# Mutating a minibinder against a DUF4369 protein

The target is the DUF4369 domain-containing protein from Alistipes ihumii.

Target sequence: MKKAAFLISAILAAGCGVPENAFLVEGYVPTLKDSTRLILTRFEGEMLIPVDTAHATNGRFSFRYPATGKGRLAILTFSDDVSDMFLPLWSAPGEKAVITGDNNYKRTWSVKSRIPEQREAERYKQAAKRIREIAADFHGILQTVEYARCLGRQHRR

Starting binder sequence: GLRVTPEPEGVRVEARFPGARAARVKVQEEDRALLVPLERSADPDVFRVFVPKSKFPFVEGAIYRIDVEAPL

All structures and binding effects here are computed rather than measured, and they may be mistaken.

## Alanine 33 to leucine, valine 59 to tyrosine, isoleucine 63 to glutamine

Is the effect of these binder mutations on affinity positive, negative, or null?

Prediction: Strongly negative, so the starting design remains the current lead.

The binder's Ala33 pairs backbone to backbone with target Leu48 and rests against it. Leucine may crowd this strand pairing, but the mutant has no reliable bound structure, and any of its mutations could be responsible.

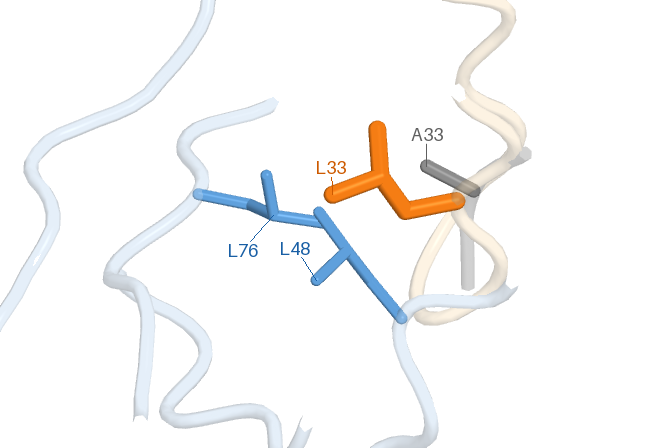
Alanine 33 to leucine overlaid on the earlier pose, with the old side chain gray, the new one orange, and target Leu48 and Leu76 blue. Each close-up shows one of several predicted models, with close polar atoms joined by dashes; only those that persist from model to model count as bonds in the text.

## Phenylalanine 17 to leucine, glutamate 69 to proline

How is binding affected by this pair?

Prediction: Very negatively.

In the current lead, Phe17 grazes target Thr144 and Glu69 lies against target Met85. The mutant cannot be placed confidently, perhaps because proline, which lacks a backbone NH, disturbs the strand at position 69.

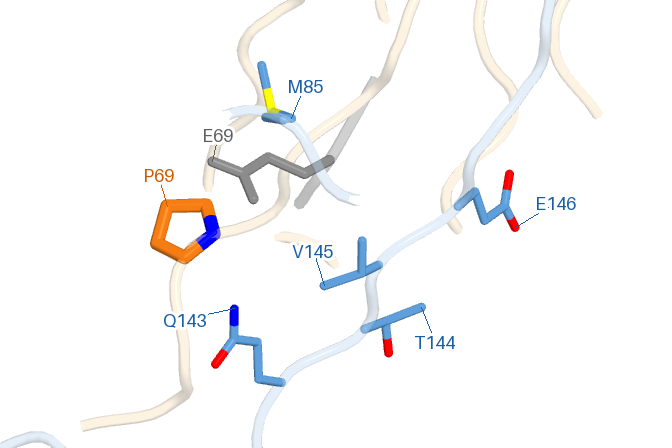
Glutamate 69 to proline overlaid on the earlier pose, near target Met85 and Thr144.

## Glutamine 28 to glutamate, glutamate 60 to aspartate

Would you estimate that these mutations improve, impair, or maintain binding?

Prediction: They likely impair it severely.

The binder's Gln28 sits against target Leu76 and Phe78 and hydrogen-bonds to the Thr77 backbone, while its Glu60 hardly reaches the target. No dependable pose emerges. Glutamate at 28 may be the problem, since it replaces a hydrogen-bond donor with a charge beside nonpolar residues.

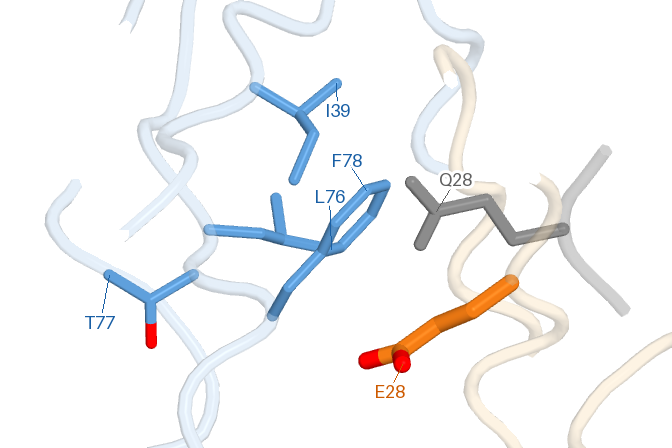
Glutamine 28 to glutamate, with target Leu76, Thr77 and Phe78.

## Arginine 24 to leucine, phenylalanine 58 to glutamate, isoleucine 66 to lysine

Does binding rise after these mutations?

Prediction: No, it falls sharply.

Of these binder residues, only Arg24 makes steady contact, against target Met85 and Phe86. Shortening it could cost packing, and the new charges could unsettle the fold. Without a trustworthy pose, the cause stays open.

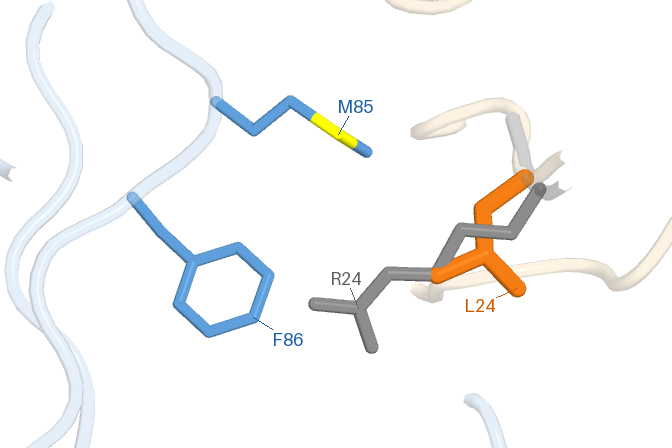
Arginine 24 to leucine overlaid on the earlier pose, beside target Met85 and Phe86.

## Proline 6 to lysine, phenylalanine 17 to isoleucine, alanine 33 to phenylalanine

Is this mutant a worse binder than the current lead?

Prediction: Yes, it binds much worse.

The binder's Pro6 and Phe17 have little contact to lose. An aromatic ring at 33 may obstruct the pairing with target Leu48, though the complex is too uncertain to show this.

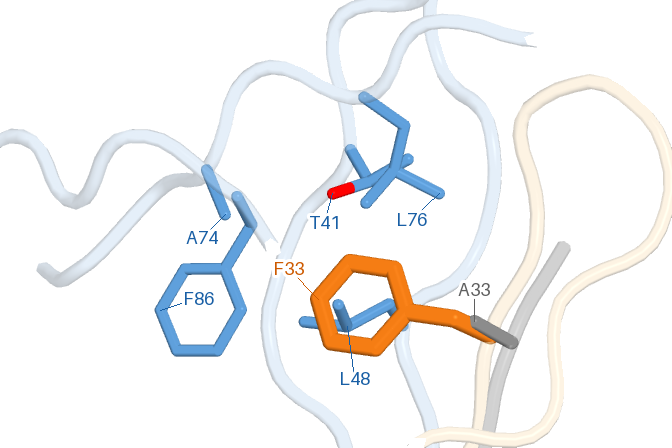
Alanine 33 to phenylalanine overlaid on the earlier pose, near target Leu48, Leu76 and Phe86.

## Proline 6 to valine, leucine 35 to methionine

What's the binding verdict on this pair?

Prediction: Indifferent, with no real change, so neither mutation is kept.

Like leucine, the binder's Met35 bonds through its backbone to target Glu46 and touches Leu48 and Phe86. It also reaches target Met85, while binder Val6 meets target Tyr147. However, the pose shifts and binder Arg65 loses hydrogen bonds to target Thr77 and Val82, possibly cancelling the gains.

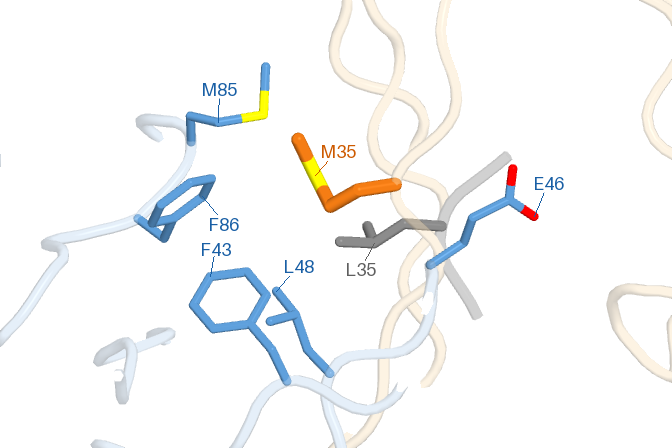
Leucine 35 to methionine, with target Glu46, Leu48, Met85 and Phe86.

## Leucine 2 to tyrosine, leucine 35 to glutamate

Is the effect on affinity positive, negative, or null?

Prediction: Strongly negative.

The binder's Leu2 has no stable contact, whereas its Leu35 lies against target Leu48 and Phe86. The mutant finds no convincing pose, and a plausible reason is that this oily patch accepts leucine or methionine but disfavors a charge.

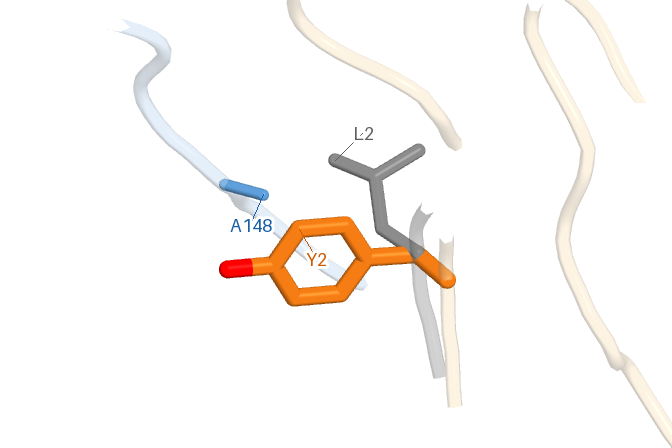
Leucine 2 to tyrosine overlaid on the earlier pose, near target Ala148.

## Valine 4 to arginine, aspartate 31 to isoleucine, glutamate 69 to leucine

How do these mutations affect binding?

Prediction: Negatively.

The binder's Ile31 still touches target Ile39 and Pro50 but gives up aspartate's salt bridge to Arg37, and binder Arg24 leaves target Phe86. These losses may outweigh a new salt bridge from binder Arg4 to target Glu146 and added packing of binder Leu69 against target Arg107.

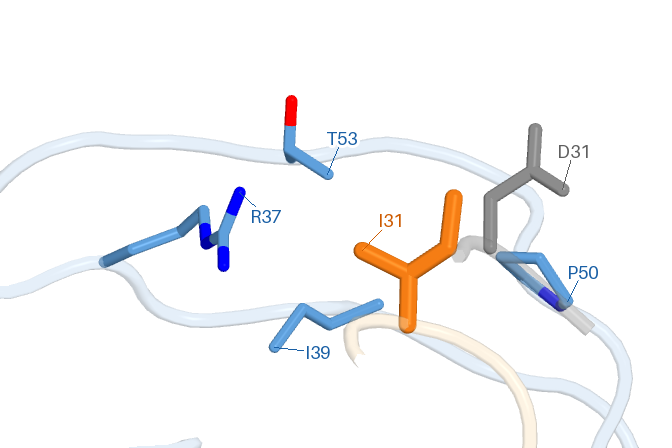
Aspartate 31 to isoleucine, with target Arg37, Ile39 and Pro50.

## Valine 68 to proline, glutamate 69 to aspartate

Would you expect this pair to improve, impair, or maintain binding?

Prediction: It likely impairs binding greatly.

The binder's Val68 only brushes target Val145 and Glu146, but it shares a strand with Glu69, which contacts target Met85. Proline could distort that strand, which would explain the lack of a reliable pose.

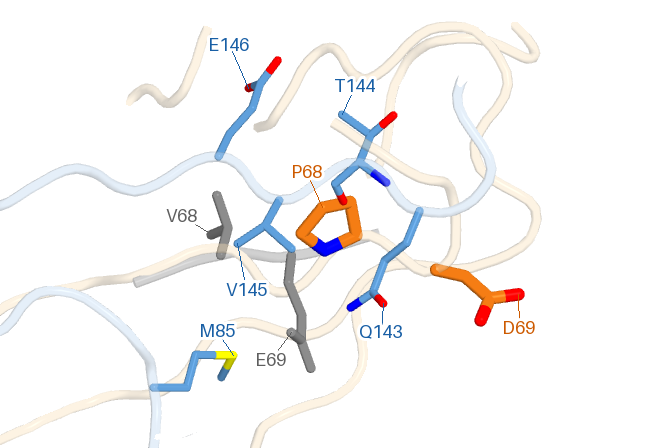
Valine 68 to proline and glutamate 69 to aspartate overlaid on the earlier pose, near target Met85, Val145 and Glu146.

## Glutamate 7 to glutamine, alanine 33 to tryptophan, phenylalanine 58 to tyrosine

Does binding rise in this mutant?

Prediction: No, it falls steeply.

Among the replaced binder residues, only Ala33 consistently meets the target, at Leu48. As with leucine and phenylalanine there, no credible pose results. This suggests limited room, although position 33 never changes alone.

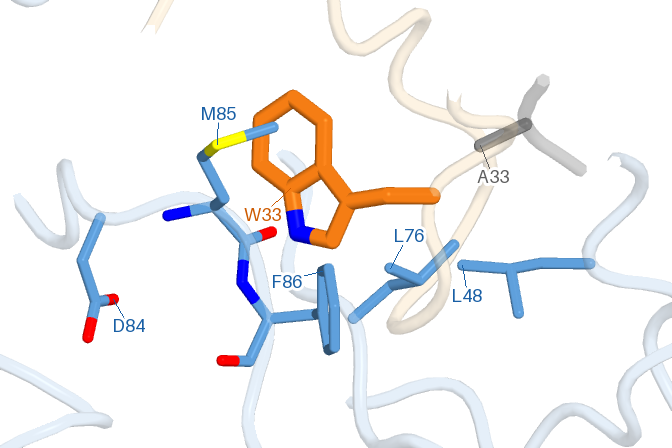
Alanine 33 to tryptophan overlaid on the earlier pose, near target Leu48, Leu76 and Phe86.

## Glutamate 69 to aspartate

Does this single mutation make a worse binder than the current lead?

Prediction: No, it binds far better and becomes the current lead.

The binder's Asp69 keeps the contact with target Met85 and adds a salt bridge to Arg107. The pose shifts, bringing binder Pro6 and Glu7 to target Tyr147, and the shorter acid may suit this arrangement. The result also points to proline 68 as the liability in the earlier pair.

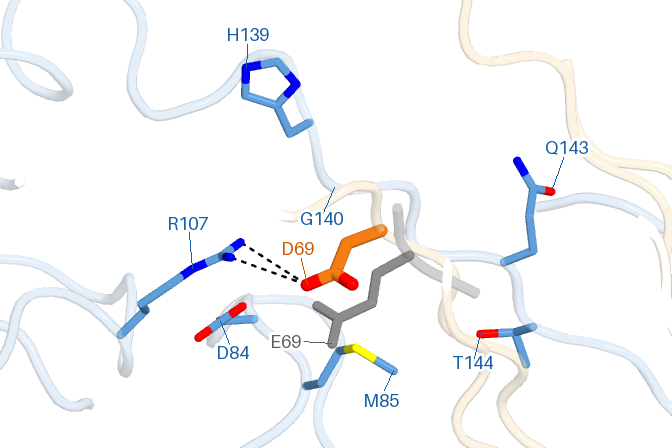
Glutamate 69 to aspartate, with target Asp84, Met85 and Arg107.

## Leucine 34 to alanine, aspartate 69 to glutamate

What's the binding verdict here?

Prediction: Unfavorable, with much weaker binding.

Trimming binder Leu34 preserves its contact with target Met47 but removes that with Glu46. Binder Glu69 retains the salt bridge to target Arg107, so that bridge alone is not enough. Lost packing, the longer acid, or both may matter.

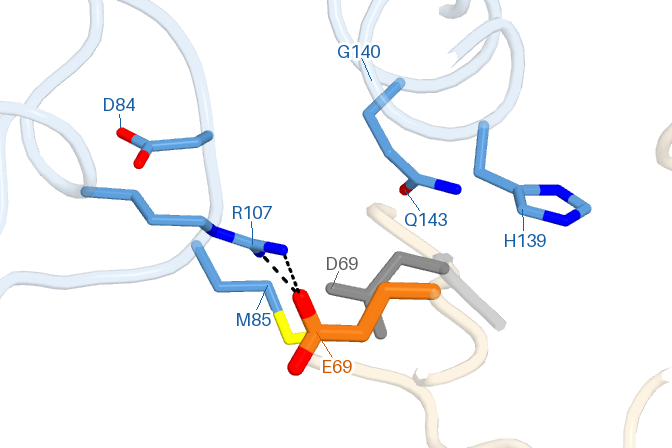
Aspartate 69 to glutamate, with target Asp84, Met85 and Arg107.

## Leucine 72 to glutamine

Is this mutation's effect on affinity positive, negative, or null?

Prediction: Strongly negative.

Leu72 ends the binder chain and has no lasting contact with the target, yet the mutant cannot be positioned reliably. The contacts do not explain this.

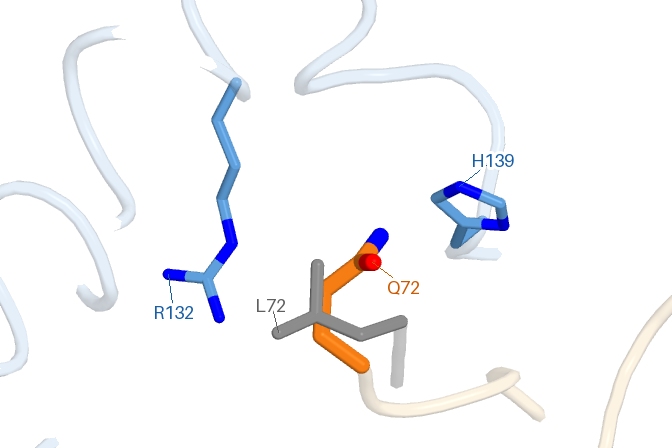
Leucine 72 to glutamine overlaid on the earlier pose, near target Arg132 and His139.

## Lysine 26 to methionine, proline 71 to leucine, leucine 72 to glutamine

How is binding affected by these mutations together?

Prediction: Positively, and all three enter the current lead.

The binder's Lys26 touches target Met85 and hydrogen-bonds to its backbone. In a shifted pose, Met26 gives up that bond but contacts both target Leu76 and Met85, a plausible match for a flexible, nonpolar side chain. Binder Leu71 and Gln72 make no steady contact, but Met26 cannot take sole credit, and why Gln72 is now tolerated is unclear.

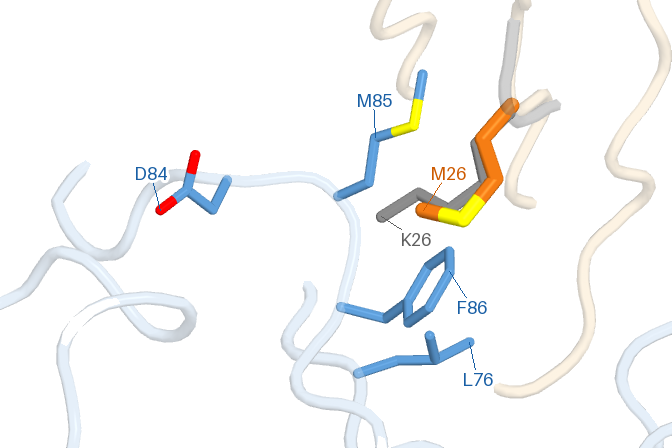
Lysine 26 to methionine, with target Leu76, Met85 and Phe86.

## Methionine 26 to tyrosine, aspartate 31 to glutamate

Do you estimate that this pair improves, impairs, or maintains binding?

Prediction: It likely impairs binding badly.

The binder's Tyr26 keeps target Met85 but trades Leu76 for Phe86. Binder Glu31 stays against target Ile39 and Pro50 and forms a salt bridge to Arg37, which the current lead lacks. The rigid ring may fit less well than methionine, though the two effects cannot be separated.

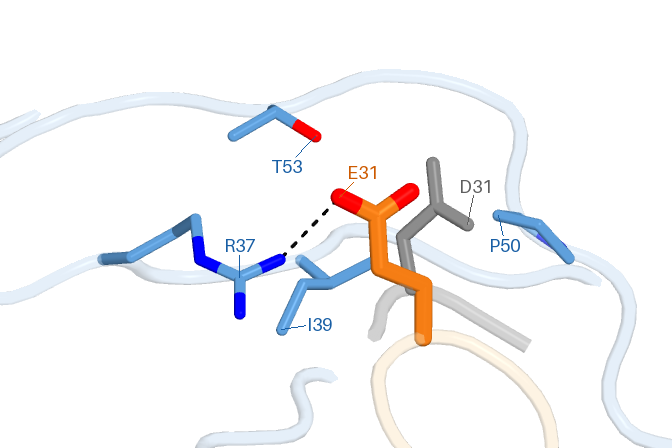
Aspartate 31 to glutamate, with target Arg37, Ile39 and Pro50.

## Valine 13 to isoleucine, glutamate 29 to arginine

Does binding rise after this pair?

Prediction: Yes, it rises, and both mutations are kept.

Neither original binder residue has a steady target contact. Ile13 gains none, and Arg29 only skims target Phe78, so the contacts offer no clear explanation.

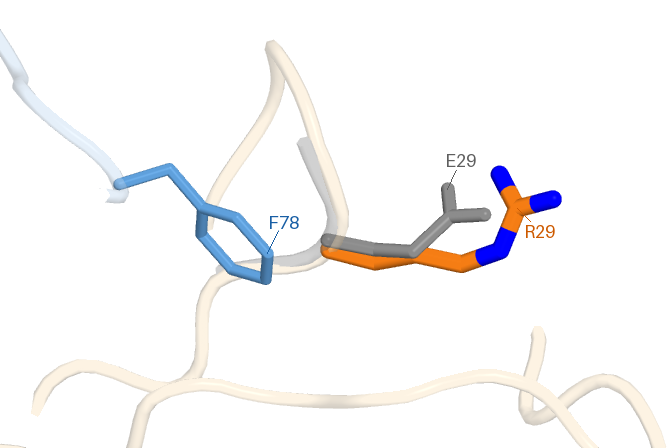
Glutamate 29 to arginine, beside target Phe78.

## The resulting design and what the target wants

The best design overall carries Ile13, Met26, Arg29, Asp69, Leu71 and Gln72. It has a confidently modelled interface and is predicted to bind far better than the starting binder.

Final sequence: GLRVTPEPEGVRIEARFPGARAARVMVQREDRALLVPLERSADPDVFRVFVPKSKFPFVEGAIYRIDVDALQ

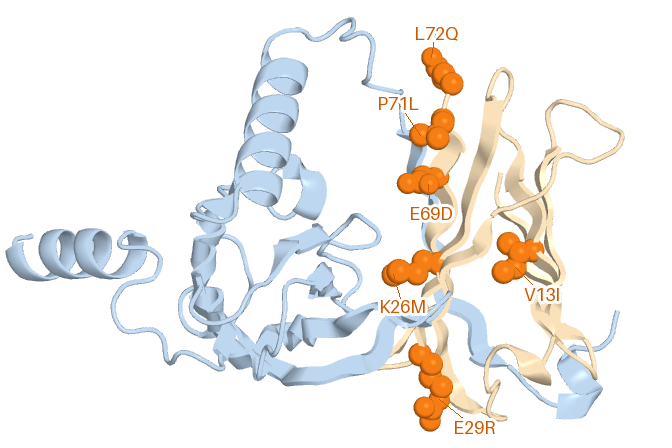
The whole final complex, with the target pale blue, the binder pale orange, and side chains that differ from the start as orange spheres.

The predictions favor a binder strand whose positions 33 and 35 pair with the backbone of target Leu48 and Glu46. It appears to need a small residue at 33, leucine's bulk at 34, and leucine or methionine at 35.

Across target Leu76, Phe78 and Met85, the favored binder presents Arg24, a flexible nonpolar Met26 and a neutral, hydrogen-bonding Gln28. Its Arg65, never mutated, bonds to the target backbone at Ser79 and Val82. The best-supported choice is a short acid at binder position 69, beside target Arg107, the only gain traced to a single mutation.

The predictions disfavor bulk at binder position 33, tyrosine at 26, negative charge at 28 or 35, and proline at 68 or 69, although each of these warnings comes from mutants with more than one mutation.